The target is a YlxR domain-containing protein from Bacillota.

Target sequence: MRNKKIPLRKCIITGERLPKGELLRIAYSKDGALTIDPTGKAPGRGFYIVKSVEACEKAKKKNAIFHQLKMPEQESFYDELIAYVKSLEESTNG

Starting antibody Fv, numbered sequentially along each chain: VH: QVQLQESGPGLVKPSETLSLTCTVSGFSVGGSQWHWVRQAPGKGLEWLGVILFGGETLYNTPFTSRLTISVDTSKNQFSLKLSSVTAADTAVYYCARGTFFYMDHWGQGTLVTVSS VL: EIVLTQSPDFQSVTPKEKVTITCRASQSVSSLLHWYQQKPDQSPKLLIKHISELESGIPSRFSGSGSGTDFTLTINSLEAEDAATYYCQQSTRLPYTFGQGTKLEIK

Modelled complex:
Amino acid sequence: MRNKKIPLRKCIITGERLPKGELLRIAYSKDGALTIDPTGKAPGRGFYIVKSVEACEKAKKKNAIFHQLKMPEQESFYDELIAYVKSLEESTNG
Amino acid sequence: QVQLQESGPGLVKPSETLSLTCTVSGFSVGGSQWHWVRQAPGKGLEWLGVILFGGETLYNTPFTSRLTISVDTSKNQFSLKLSSVTAADTAVYYCARGTFFYMDHWGQGTLVTVSS
Amino acid sequence: EIVLTQSPDFQSVTPKEKVTITCRASQSVSSLLHWYQQKPDQSPKLLIKHISELESGIPSRFSGSGSGTDFTLTINSLEAEDAATYYCQQSTRLPYTFGQGTKLEIK
């Protein structure tokens, strides 16, 4: 009897529902800027992305995130996202 | 308007711990990411590390065993501790606000000299 | 670690001329290449982020371009107050690194 209180969130790229701790939160600012929020504590609205370099690279190629958000594309955000997720894979050896 | 001011001892003896505080005004320290960067006299800039929302830290490779960055939300400050210093750690130390990736506001810098 | 090599290290420049500073990376860098200005006895100031995005309040005579391993900061019509040291910085891969700096002086 697990999971009764574990919050699930949908990955905006893949559509998968996963435990919140397995996802990377991205927060909006009121100016429309996106901020990588690893701890989930940044203020404002947010969405969630799997911590996969491959998935993020595919999302960049297709502009999946900004198309989904109905916002103008921000190519630099994809590069930031890929760089951050890549840094996690390199630190956690797993 | 955001202002950052570094403070701490200007002289530290070799093998001791260099300790600096950045006082933030005009912005909540809990609302951003915070960097430390240093510049040895007459030299270029060297990134030391960053503390993110919620306290996660990332450090430049040669500093991972010696460097601690922390936040004190009650004083609206963040800090740097660098243990086991040598003369090579003599530099101007800057605190900075930014994103995870770059620094958009910088303090005035404070010179720390490591000398016997 | 990604090494950023700037050229030139030093340049004596004339007001109103176009000035070009290059930054070459030892490995490919995405759009995460940024430029800072450091005037004498001052802290660094962000000029350009993400290769070509001017920071708020920066004069339009500054521009950035490039991709891959080769990047350029351009000052289209140099002004006397642009005498400073300029640094590129990458954040594609940890640890973040700066170029060694390019010092501009007015002739």

All effects on binding described here are estimated from computed structures, and none has been tested by experiment.

The first trial, heavy-chain G54E in CDR-H2, is predicted to be tolerated, with no clear gain or loss. Glycine only grazes target Thr39 and Lys41, whereas glutamate rests against Thr39. Elsewhere, light-chain Leu94 comes to lie against target Ser87. The added contacts bring no evident benefit, so the starting design remains the template, the best design so far on which the next substitution is made.

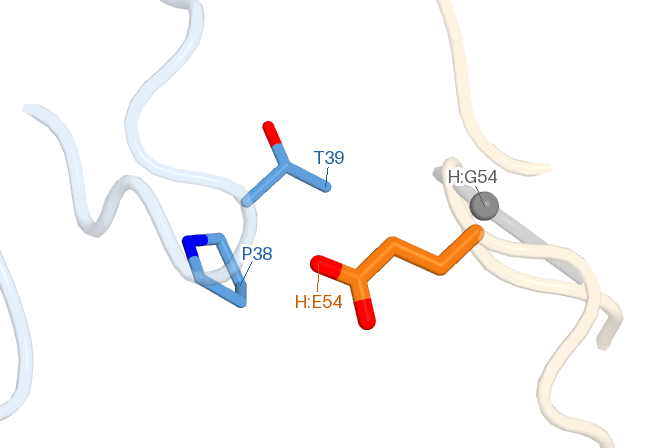
Heavy-chain G54E near target Pro38 and Thr39, with the old binder laid onto the new pose, the old residue gray, the new one orange and target residues blue. Dashes in these pictures mark polar contacts in a single prediction; the text follows the consensus of the predictions, so the two can differ.

Trial 2 makes heavy-chain L58Q, also in CDR-H2, and is predicted to be advantageous. Neither leucine nor glutamine keeps a steady contact with the target, but nearby heavy-chain Glu56 gains a hydrogen bond to target Tyr84. The benefit may therefore be indirect, with a polar neighbor helping to position Glu56. Gln58 joins the template.

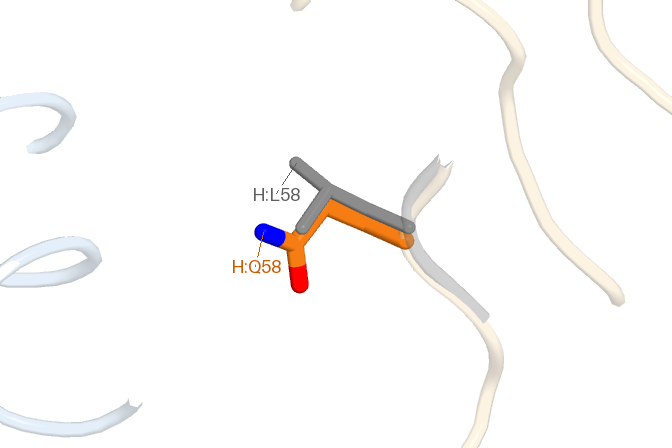
Heavy-chain L58Q, with no target residue close enough to be drawn.

In trial 3, heavy-chain L52H in CDR-H2 is predicted to be advantageous. Histidine sits against target Pro38, as leucine does, while heavy-chain Gln58 gains a hydrogen bond to target Ser87 and heavy-chain Phe100 now reaches Pro38. A flat ring often fits well against proline, and it may seat the surrounding loops better here. His52 is carried forward.

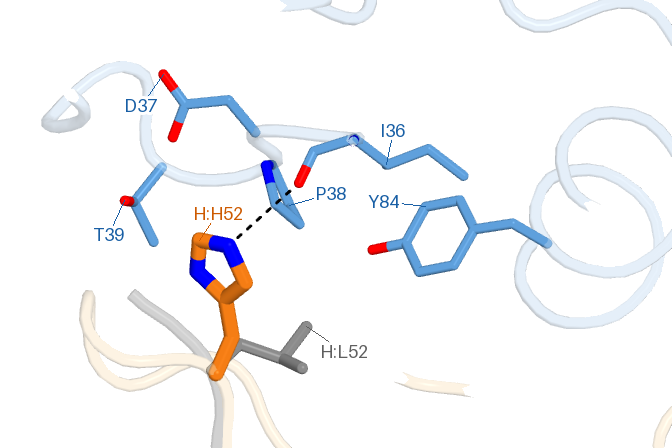
Heavy-chain L52H with target Ile36, Asp37, Pro38, Thr39 and Tyr84.

Light-chain R93I, the CDR-L3 substitution of trial 4, is predicted to be damaging. Arginine forms a salt bridge with Glu90 on a target helix, while the shorter, uncharged isoleucine finds no lasting partner. Losing that charge pair is the likely cost, and the template keeps Arg93.

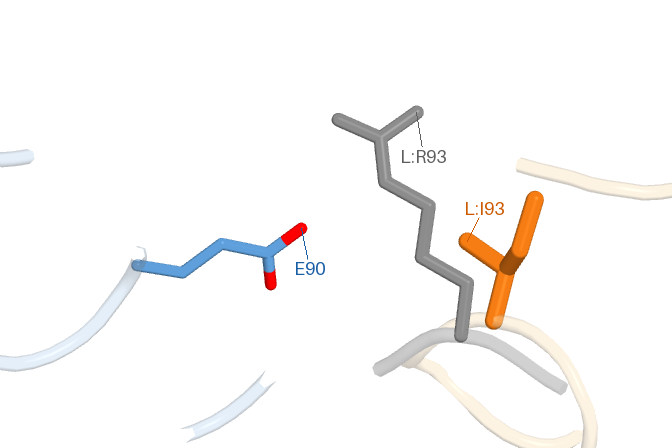
Light-chain R93I with target Glu90.

Trial 5 tests heavy-chain G54D, which is predicted to be severely damaging. In place of glycine's glancing contacts, aspartate touches target Thr39 and hydrogen bonds to it, but the salt bridge between light-chain Arg93 and target Glu90 disappears. Since glutamate is tolerated on the earlier template, negative charge alone is an unlikely explanation. The shorter aspartate may engage Thr39 only by shifting the binder at the expense of another contact. Gly54 stays.

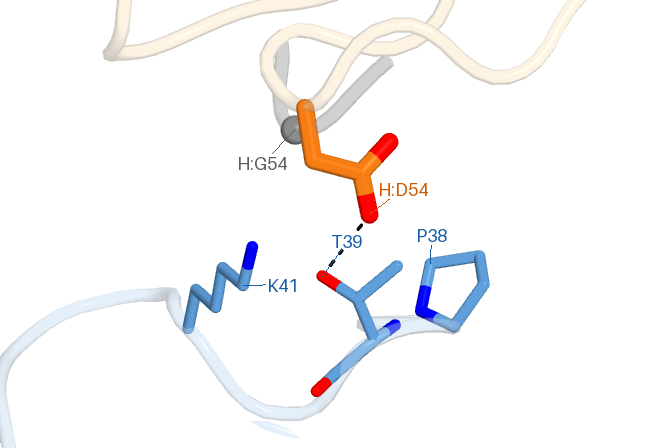
Heavy-chain G54D with target Pro38, Thr39 and Lys41.

For heavy-chain G54I in trial 6, the predicted effect is damaging. Isoleucine makes no stable contact with the target, and its neighbor, heavy-chain Phe53, loses its packing against target Ala42. A bulky, branched residue may disturb a loop shape that glycine adopts easily. None of these three replacements improves on glycine, and the template is unchanged.

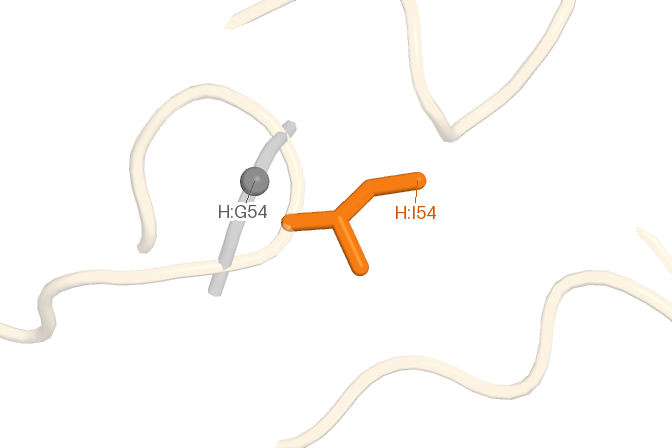
Heavy-chain G54I, with the old binder laid onto the new pose and no target residue near enough to be drawn.

Trial 7 introduces light-chain H50T in CDR-L2 and is predicted to be strongly damaging. Histidine lies against target Ser76 and hydrogen bonds to target Glu80, one helical turn away. Threonine preserves the Ser76 contact but loses the bond. Although its hydroxyl can donate a hydrogen bond, the side chain is probably too short to span both sites. His50 is retained.

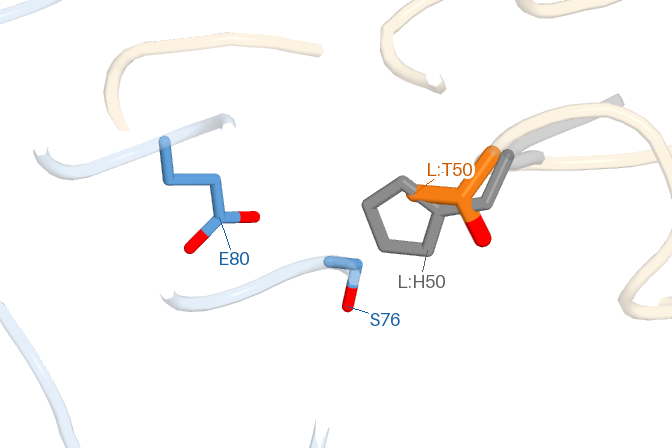
Light-chain H50T with target Ser76 and Glu80.

Light-chain R93E, in trial 8, is predicted to be damaging. Glutamate cannot replace arginine's salt bridge to the equally negative target Glu90, and it settles on no other target residue. A hydrophobic and an acidic replacement both fall short, which points to the missing positive partner for Glu90 as their shared problem. Arg93 again remains.

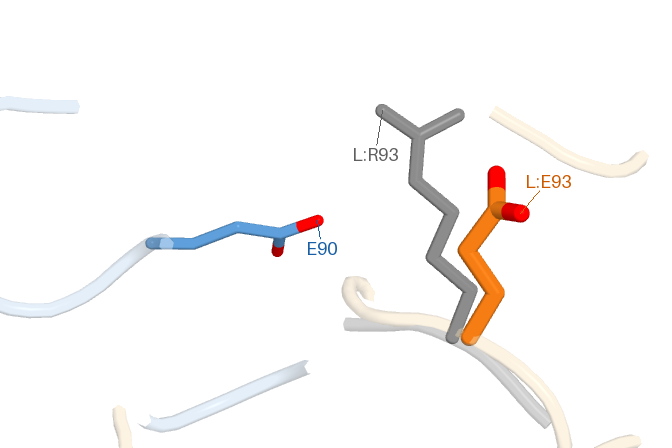
Light-chain R93E with target Glu90.

In trial 9, heavy-chain F101Y in CDR-H3 is predicted to be severely damaging. Phenylalanine fits against target Ile36 and Glu80. Tyrosine keeps both contacts and adds a hydrogen bond to the Glu80 backbone, so the contacts do not explain the result. One possibility is that the extra hydroxyl crowds a snug site, or gives up more in leaving water than the new bond repays. The template keeps Phe101.

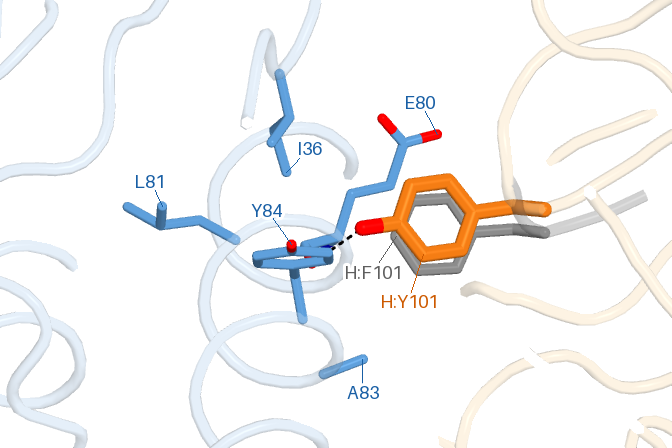
Heavy-chain F101Y with target Ile36, Glu80, Leu81, Ala83 and Tyr84.

Trial 10 makes heavy-chain Q33F in CDR-H1, a substitution predicted to be advantageous. Glutamine has no consistent target contact, whereas phenylalanine presses against target Pro38. Heavy-chain His52 also gains packing and a hydrogen bond with target Thr39. In exchange, heavy-chain Gln58 loses its bond to target Ser87, and heavy-chain Phe100 leaves Pro38. An aromatic face on the proline and a closer hold on its loop appear to outweigh those losses. Phe33 enters the template alongside His52 and Gln58.

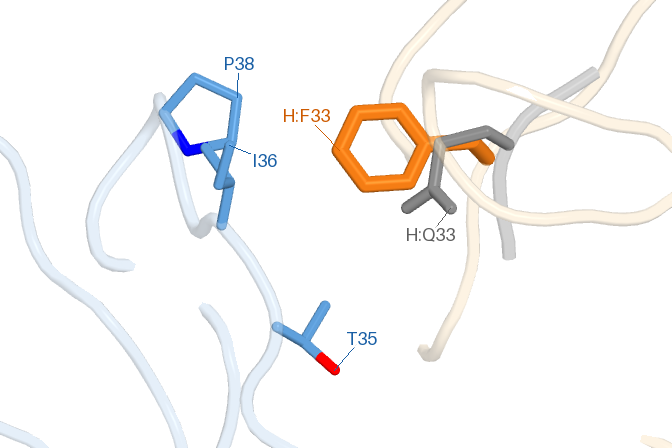
Heavy-chain Q33F with target Thr35, Ile36 and Pro38.

Heavy-chain E56D, tested in CDR-H2 in trial 11, is predicted to be tolerated, leaving the design about level with the template. Glutamate contacts target Pro38 and hydrogen bonds to target Tyr84. Aspartate, one carbon shorter, only brushes these residues and Thr39, and light-chain Ser31 loses its contact with target Ser76. The neutral result suggests that these particular interactions contribute little on balance. With nothing gained, Glu56 stays.

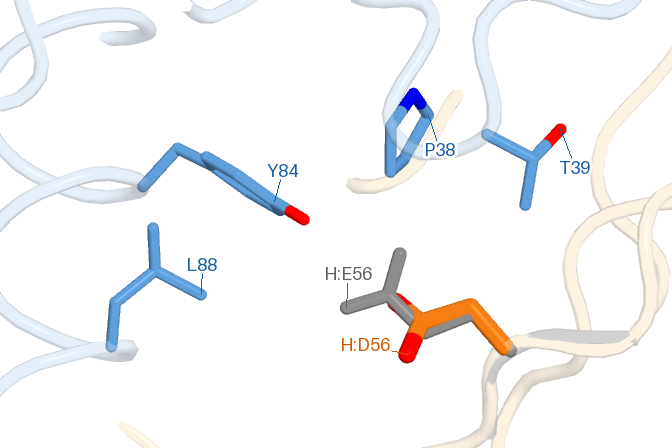
Heavy-chain E56D with target Pro38, Thr39, Tyr84 and Leu88.

Trial 12, light-chain L32H in CDR-L1, is predicted to be highly damaging. Leucine nestles against target Asp79 and Glu80, but the histidine variant cannot be placed on the target reliably, so its contacts are unknown. Even acidic residues offer nonpolar carbon surface, and leucine may fit that surface in a way that a rigid, polar ring cannot. Leu32 is kept.

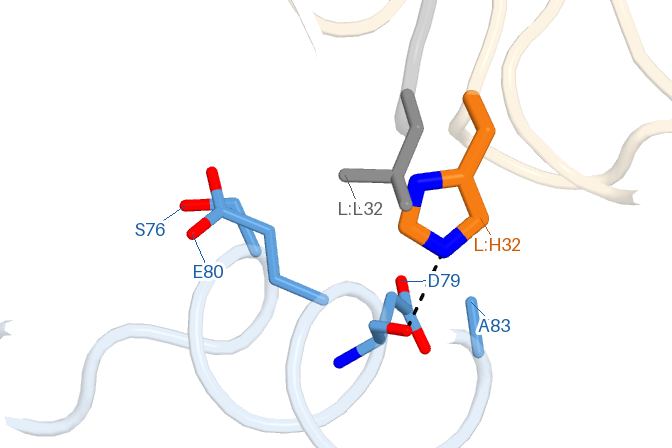
Light-chain L32H with target Ser76, Asp79, Glu80 and Ala83.

In trial 13, light-chain S30T in CDR-L1 is predicted to be tolerated, with essentially no change. Serine and threonine both lie against target Asp79. There seems to be room for the extra methyl group but little for it to do, and the template retains serine.

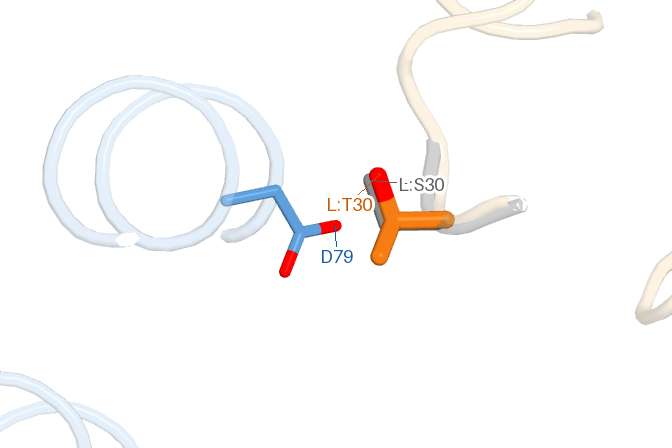
Light-chain S30T with target Asp79.

The CDR-L3 substitution of trial 14, light-chain L94I, is predicted to be tolerated without improving the design. Leucine rests on target Ser87, while isoleucine, which branches closer to the backbone, only skims it. Close packing on this small polar residue appears to matter little. Leu94 remains.

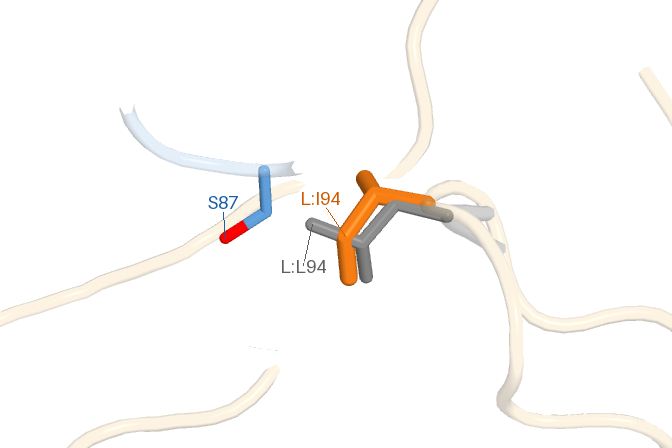
Light-chain L94I with target Ser87.

Trial 15 introduces light-chain S31K in CDR-L1 and is predicted to be damaging. Serine touches target Ser76 and hydrogen bonds to target Asp79 through both its backbone and its side chain. Lysine instead stretches along Asp79 and target Glu75, forming a salt bridge with the latter. The Asp79 hydrogen bonds and the Ser76 contact are lost, as is the bond from heavy-chain Glu56 to target Tyr84. Because those last two losses are tolerated in trial 11, the Asp79 bonds are the likelier cost, one that the new salt bridge apparently cannot cover. Ser31 stays.

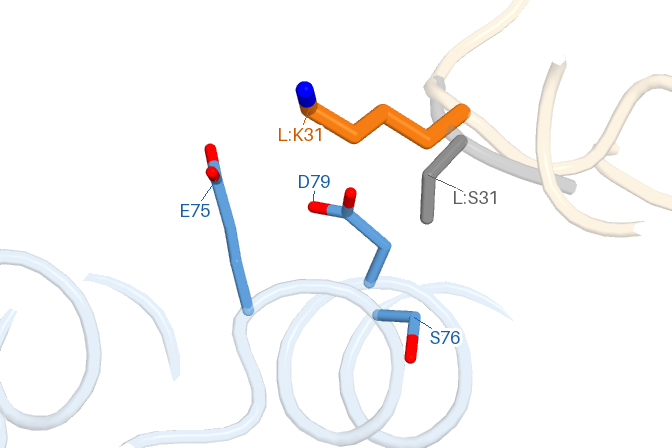
Light-chain S31K with target Glu75, Ser76 and Asp79.

The best design overall is the template from trial 10, which carries heavy-chain Q33F+L52H+L58Q and an unchanged light chain. Together, these substitutions are predicted to be strongly advantageous relative to the start, and the interface is modeled with confidence.

Final sequence: VH: QVQLQESGPGLVKPSETLSLTCTVSGFSVGGSFWHWVRQAPGKGLEWLGVIHFGGETQYNTPFTSRLTISVDTSKNQFSLKLSSVTAADTAVYYCARGTFFYMDHWGQGTLVTVSS VL: EIVLTQSPDFQSVTPKEKVTITCRASQSVSSLLHWYQQKPDQSPKLLIKHISELESGIPSRFSGSGSGTDFTLTINSLEAEDAATYYCQQSTRLPYTFGQGTKLEIK

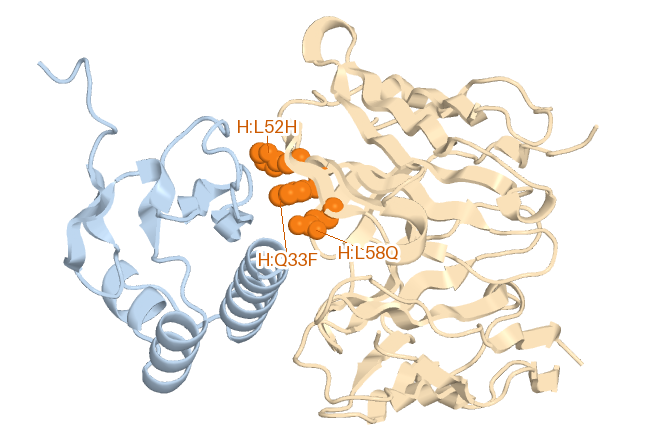
The whole final complex, with the target pale blue, the binder pale orange and the side chains of heavy-chain Q33F+L52H+L58Q as orange spheres.

The predictions favor a binder that holds both the target loop around Pro38 and the helical surface from Ser76 to Glu90. At the loop they favor rings, with heavy-chain Phe33 and His52 against Pro38 and the histidine also hydrogen bonding to Thr39. Heavy-chain Phe53 covers target Lys41 and Ala42, and heavy-chain Phe100 meets target Tyr84, though neither is varied here. Heavy-chain position 101 favors a plain phenyl ring against target Ile36 and Glu80, and heavy-chain position 58 favors glutamine over leucine, probably for indirect reasons.

Along the helical surface, the predictions favor side chains of the right length and shape for the target's acidic residues. These are a small hydrogen-bonding light-chain Ser31 for Asp79, an aliphatic light-chain Leu32 against Asp79 and Glu80, light-chain His50 reaching Glu80, and a positive light-chain Arg93 for Glu90. Conservative substitutions at heavy-chain position 56 and light-chain positions 30 and 94 make little predicted difference, as does glutamate at heavy-chain position 54. The substitutions to avoid are heavy-chain G54D and F101Y and light-chain L32H and H50T above all, followed by heavy-chain G54I and light-chain S31K, R93I and R93E. Several of these add a hydrogen bond or salt bridge, so a new modeled contact is best weighed against whatever it may displace.